User: The target is the Fe-S cluster assembly iron-binding protein IscA, from the Terrabacteria group.

Target sequence: MIEVTPDAKELFQSVEHPEGTVLRLDPVLDQETGQTQVGIAAGEPKADDQVIEHAGESLLHIAAPVSEALDGATINVVDTPEGPAIGIAPPETGPSENGPGGQG

Starting nanobody: QVQLQESGGGLVQAGGSLRLSCAASGYLGGVIAMAWYRQAPGKEREFVAAIYTTGRTIYADSVKGRFTISRDNAKNTVYLQMNSLKPEDTAVYYCAAIALGRGGQETYWGQGTQVTVSS

Computed backbone of the complex, before any changes:
Amino acid sequence: MIEVTPDAKELFQSVEHPEGTVLRLDPVLDQETGQTQVGIAAGEPKADDQVIEHAGESLLHIAAPVSEALDGATINVVDTPEGPAIGIAPPETGPSENGPGGQG
Amino acid sequence: QVQLQESGGGLVQAGGSLRLSCAASGYLGGVIAMAWYRQAPGKEREFVAAIYTTGRTIYADSVKGRFTISRDNAKNTVYLQMNSLKPEDTAVYYCAAIALGRGGQETYWGQGTQVTVSS
């Protein structure tokens, strides 16, 4: 299951897309590398999508294979030195999970 | 698919002001932000300012306090108000649309407008 930050939810709510479609995170074949990547585009909702909601409205649908492959990842908005970007960050490793057991 | 047309460039004395405009037309679905970039001769293109579809703005450190990005949603037009211009602001200024796409995030560019700041 993928998490979405409040800032990213706000942004997705403001992005235009055709009526009857949803913003959808989908696997996409990268033509240059032949590897599967992830894209966001308008598309048709599917019954097994993970749905990100705000105030009872869907903001983003995530294809089930993507939600499973990126379980625990976070979608965020990143203000980079090169400009605006949408990021997908892996799960954070907390001190209790992967760090030493004490201070240091 | 999105088409961007810049205007408002020109020659201005140091300390002066200019306002650039960027009219957007065509398909705008998936756009998350509009932005201005600039490229001086012999340098890489650099980020100047952006406005997200939410209205939130960000600026490069070199222009904070002097430049203001704004948007007129009714006209699909983005502006860059440039005050206290310096010779180092001399560059071609490009409007950009930053959009979600099938291969990830994509950037669409305008043709550019020249800004020249004389000492």

All structures and binding changes here are computed predictions, not laboratory measurements.

In the first trial, numbering each chain sequentially, are the binder substitutions Ile32 to Glu and Thr53 to His enhancing, neutral or detrimental?

Model: Strongly detrimental to predicted affinity, so the starting nanobody remains the working design. Ile32 rests against target Leu11 and Ile86, and Thr53 hydrogen-bonds to target Ser14. The variant cannot be placed reliably, but burying a charge among those hydrophobic residues may be costly.

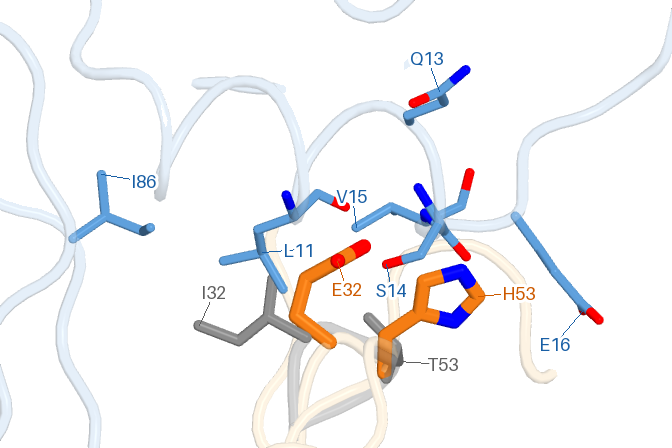
Ile32 to Glu and Thr53 to His overlaid on the earlier pose, with old side chains gray, new ones orange, and target residues including Leu11, Ser14 and Ile86 blue. Throughout, dashed lines are the polar contacts of just the one model drawn; only those that persist from model to model count as bonds in the text.

User: With Gly30 to Phe and Arg56 to Ser, does the binder become less sticky?

Model: Yes, it is predicted to be far less sticky. Gly30 makes a backbone hydrogen bond with target Glu16, and Arg56 a salt bridge with target Asp79. Serine cannot supply that charge, though no dependable pose shows what happens.

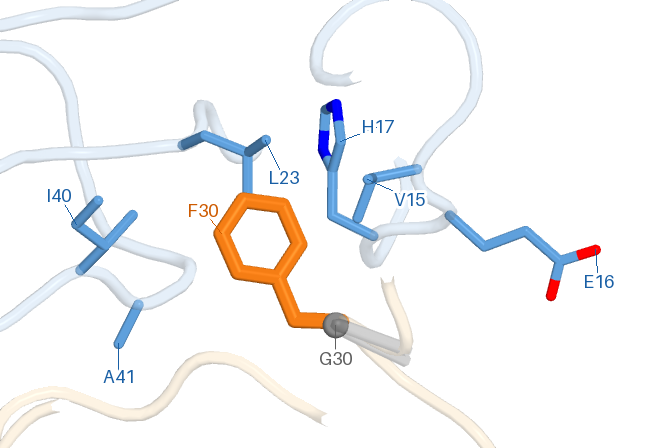
Gly30 to Phe overlaid on the earlier pose, near target Val15, Glu16 and His17.

User: Would Thr53 to Ile with Gly103 to Phe bind less well than the working design?

Model: No, about as well in the prediction, and neither is kept. Ile53 trades the hydrogen bond for packing against target Leu11, Ser14 and Val15, and Phe103 reaches target Val28. Binder Tyr52 loses target Leu11, perhaps offsetting those gains.

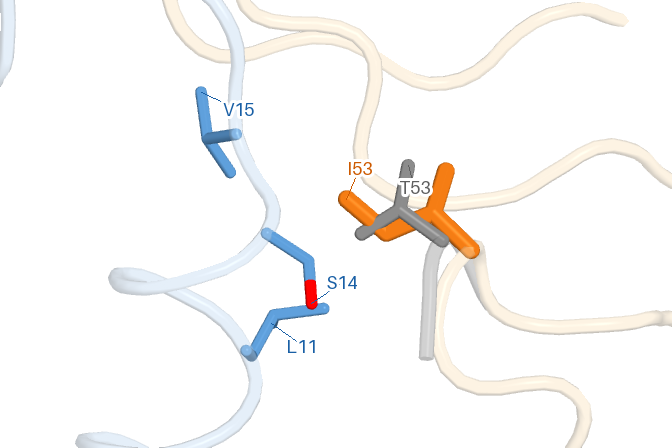
Thr53 to Ile beside target Leu11, Ser14 and Val15.

User: How would you classify Thr53 to Leu with Gln105 to Arg?

Model: Neutral for predicted affinity, so the working design stands. Leu53 packs as isoleucine does. Gln105 hydrogen-bonds to the target backbone at Pro84 and Ile86, whereas arginine uses Glu82 and Pro84, possibly an even exchange.

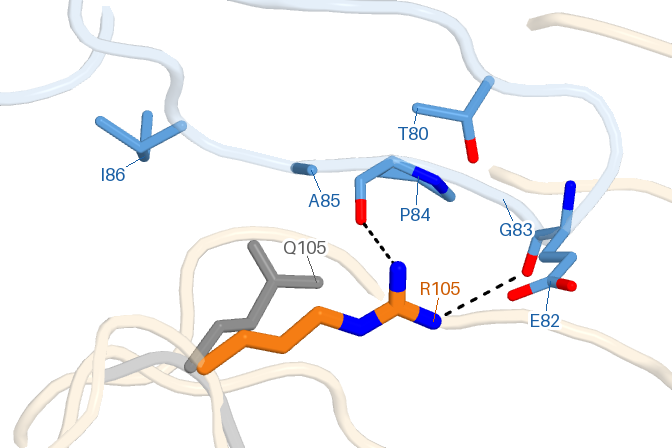
Gln105 to Arg beside target Glu82, Pro84 and Ile86.

User: Do Leu100 to Phe and Gly101 to Lys make the binder less sticky?

Model: Yes, much less, as modelled. Position 100 keeps target Ile40 but exchanges Phe12 for Ile86. Lys101 loses glycine's backbone hydrogen bond with target Ile40, which may need a compact, flexible residue.

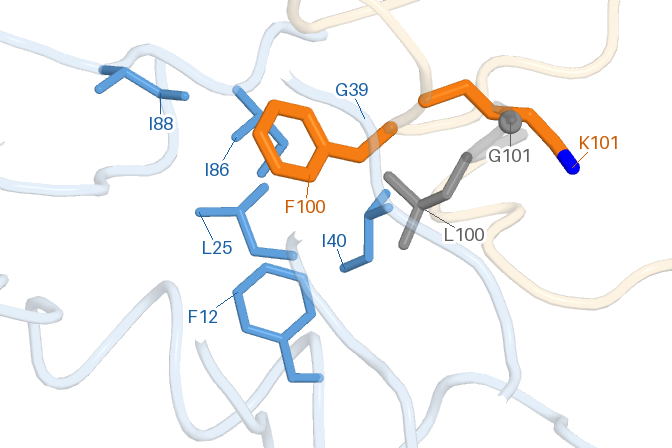
Leu100 to Phe and Gly101 to Lys near target Phe12, Ile40 and Ile86.

User: Would Gly30 to Leu with Ile58 to Arg bind less well?

Model: Yes, predicted binding weakens. Leu30 touches target Val15, His17, Leu23 and Ala41 but forfeits the backbone bond to Glu16. Arg58 leaves target Pro84 and hydrogen-bonds to the Thr80 backbone. The new contacts apparently fail to repay the lost ones.

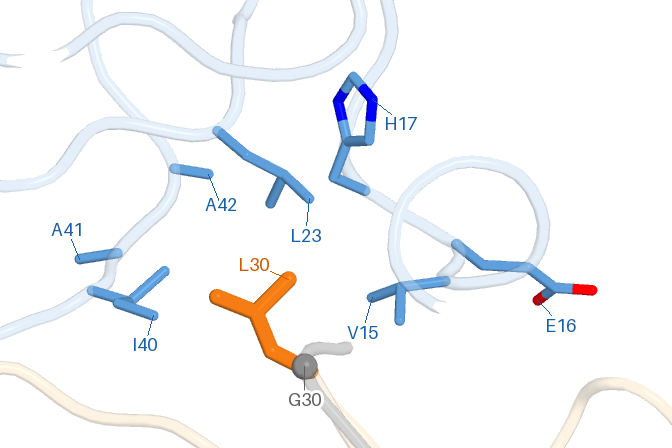
Gly30 to Leu among target Val15, Glu16, His17 and Leu23.

User: Is Ala50 to Trp with Arg56 to Lys enhancing, neutral or detrimental?

Model: Severely detrimental by computation, with no trustworthy pose. Ala50 lies against target Pro84, where tryptophan may not fit, and lysine may reproduce arginine's bridge to target Asp79 poorly.

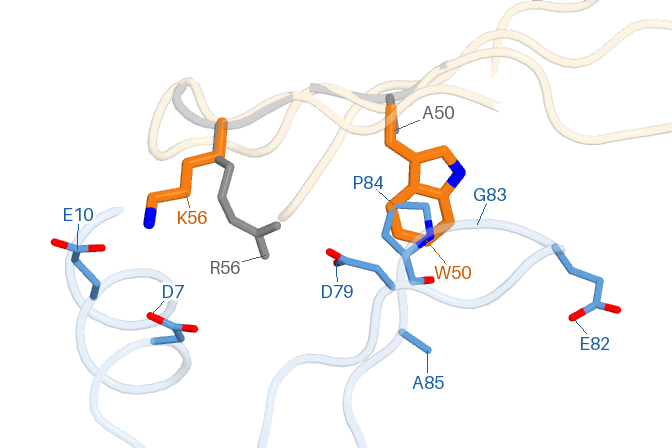
Ala50 to Trp and Arg56 to Lys overlaid on the earlier pose, near target Asp79 and Pro84.

User: With Tyr52 to Phe and Ile58 to Phe, is the binder less sticky?

Model: Yes, it is expected to be. Phe52 retains the hydrophobic contacts but lacks the hydroxyl that bonds to target Asp79. Phe58 meets target Asp79, Thr80 and Gly83, while both it and binder Ala33 lose target Pro84.

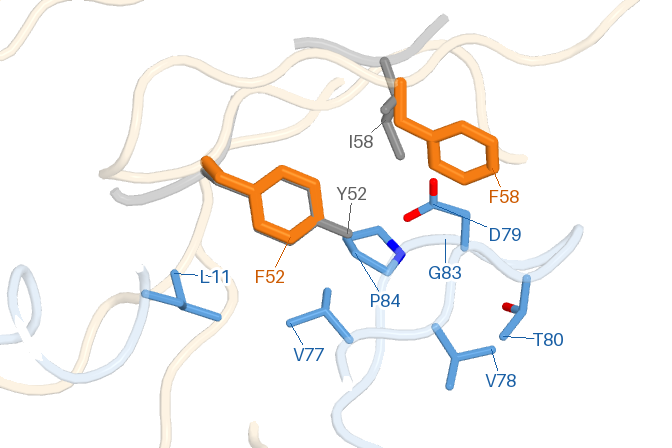
Tyr52 to Phe and Ile58 to Phe around target Asp79 and Pro84.

User: Would Gly29 to Asp with Tyr52 to Trp weaken binding?

Model: No, predicted binding improves, and both enter the working design. Trp52 keeps target Leu11, Val77 and Pro84, adds Ala85, and still donates a hydrogen bond to Asp79. Where glycine only grazes target Glu16, Asp29 lies against Glu16, His17 and Pro18, despite the neighboring negative charges. Either substitution could explain the gain.

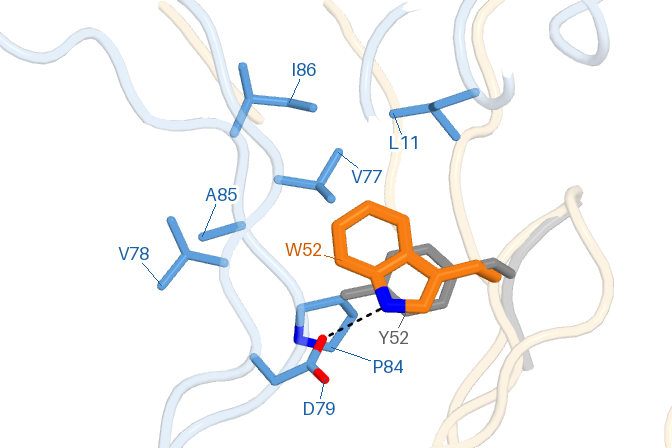
Tyr52 to Trp among target Leu11, Val77, Asp79 and Ala85.

User: How would you classify Gly103 to Tyr with Gln105 to Glu?

Model: Enhancing for modelled affinity, and both are carried forward. Tyr103 settles against target Val28, which glycine hardly reaches, plausibly covering hydrophobic surface. Glu105 loses the bond to the target's Pro84 backbone, keeps the one to Ile86, and packs against Ala85 and Ile86.

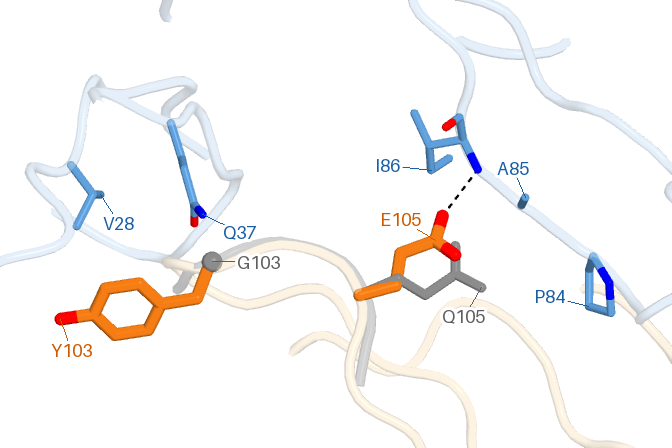
Gly103 to Tyr and Gln105 to Glu near target Val28, Ala85 and Ile86.

User: Would Ile98 to Leu with Leu100 to Tyr bind less well than this working design?

Model: Yes, far less well in the prediction. Position 98 still touches target Pro84. Tyr100 gains hydrogen bonds to the target backbone at Ile40 and Ile86 but leaves Leu23, while binder Asp29 slips off target His17 and Pro18. The contacts alone do not explain so large a drop.

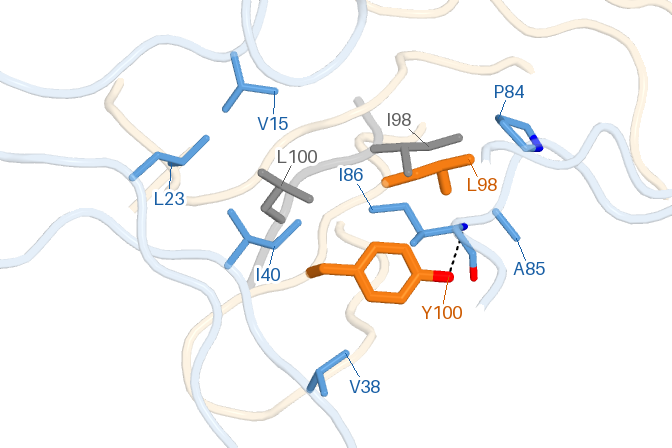
Ile98 to Leu and Leu100 to Tyr near target Leu23, Ile40 and Pro84.

User: Does the binder lose stickiness with Thr53 to Gln and Ile98 to Arg?

Model: No, it is predicted to become stickier, and both join the working design. Gln53 gives up the hydrogen bond to target Ser14 and makes little contact. Arg98 replaces packing against target Pro84 with a hydrogen bond to its backbone, although this trial cannot apportion the credit.

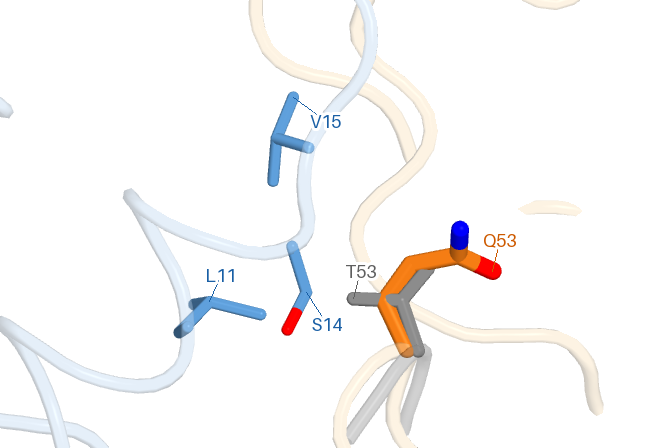
Thr53 to Gln beside target Leu11, Ser14 and Val15.

User: Is Gln53 to Leu with Leu100 to Phe enhancing, neutral or detrimental?

Model: Highly detrimental, as computed. Leu53 adds packing around target Ser14, and Phe100 adds target Phe12, Val15 and Ile86. However, binder Gly101 loses its bond to target Ile40, and binder Tyr103 and Glu105 lose target Val28 and Ala85, respectively. The ring may displace the CDR3 loop.

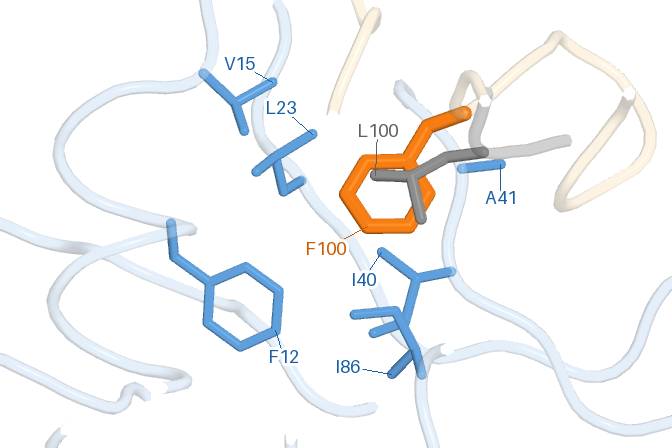
Leu100 to Phe among target Phe12, Val15, Leu23 and Ile40.

User: With Ile32 to Tyr and Leu100 to Trp, is the binder less sticky?

Model: Yes, predicted stickiness falls sharply. Tyr32 keeps target Leu11 but loses Ile86. Trp100 touches more of the hydrophobic surface than leucine, yet the same contacts from binder Gly101, Tyr103 and Glu105 disappear, again suggesting too much bulk.

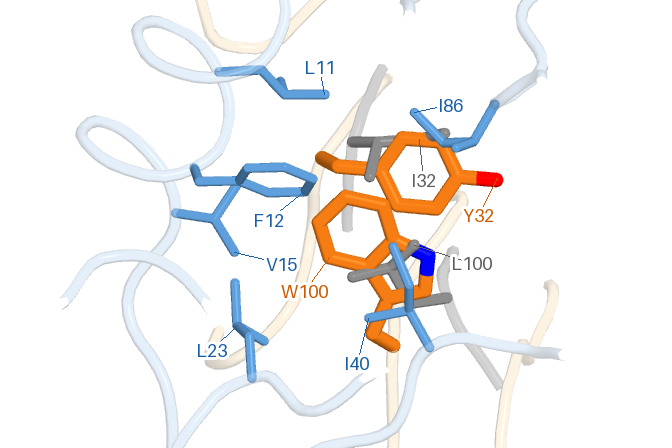
Ile32 to Tyr and Leu100 to Trp near target Leu11, Ile40 and Ile86.

User: Would Ile32 to Tyr with Ile58 to His bind less well?

Model: Yes, modelled binding is much weaker. Tyr32 keeps target Leu11 and Ile86, but His58 loses target Pro84, and binder Leu100 loses target Leu23. A new salt bridge from binder Arg56 to target Asp7 apparently cannot compensate.

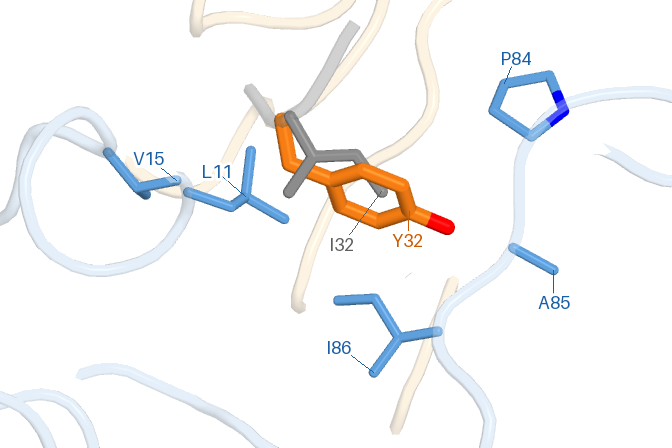
Ile32 to Tyr beside target Leu11 and Ile86.

User: How would you classify Asp29 to Thr with Leu100 to Pro?

Model: Very detrimental to expected affinity. Asp29 contacts target Glu16 through Pro18, and Leu100 target Leu23 and Ile40. The variant's placement is uncertain, but proline could distort the backbone that binder Gly101 presents to the target.

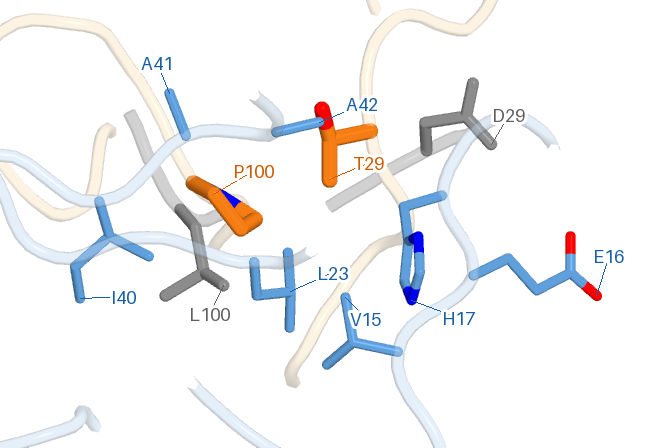
Asp29 to Thr and Leu100 to Pro overlaid on the earlier pose, near target Glu16, Leu23 and Ile40.

User: Do Leu28 to Arg and Thr54 to Asn reduce stickiness?

Model: Yes, greatly, in the prediction. Leu28 only brushes target Glu16, and arginine finds no lasting partner. Asn54 keeps target Glu10 but loses Leu11, perhaps for want of threonine's methyl group. These small changes leave the size of the loss unexplained.

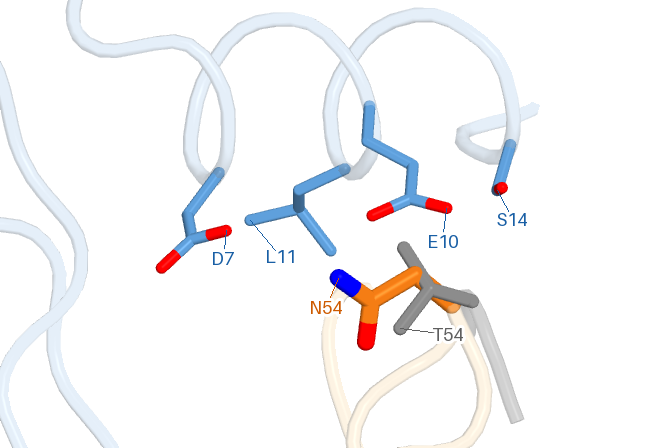
Thr54 to Asn beside target Glu10 and Leu11.

User: Which design is best overall?

Model: The working design carrying Asp29, Trp52, Gln53, Arg98, Tyr103 and Glu105. It is predicted to bind far better than the start, with a confidently modelled interface.

Final sequence: QVQLQESGGGLVQAGGSLRLSCAASGYLDGVIAMAWYRQAPGKEREFVAAIWQTGRTIYADSVKGRFTISRDNAKNTVYLQMNSLKPEDTAVYYCAARALGRYGEETYWGQGTQVTVSS

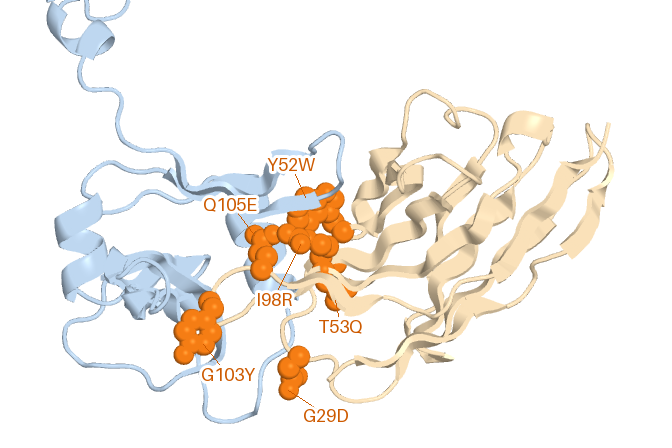
The final complex, with the target pale blue, the binder pale orange, and side chains that differ from the start as orange spheres.

User: What does this target want from a binder?

Model: The predictions favor snug hydrophobic packing that preserves hydrogen bonds to the target backbone: binder Gly30 to target Glu16, Gly101 to Ile40, Arg98 to Pro84, and Glu105 to Ile86. Around target Asp79, they favor an aromatic hydrogen-bond donor at binder position 52 and arginine at 56.

Elsewhere on the binder, they favor aliphatic Ile32, Ile58 and Leu100, small Ala50 and Thr54, and Asp29 and Tyr103 to extend the contact, while position 53 appears tolerant.

Because substitutions come in pairs, these individual preferences are inferences. The predictions argue against rings at binder position 100, charge or bulk at 32, and replacing Gly30 or Gly101. Extra packing seems a poor trade when it costs those glycines their backbone bonds.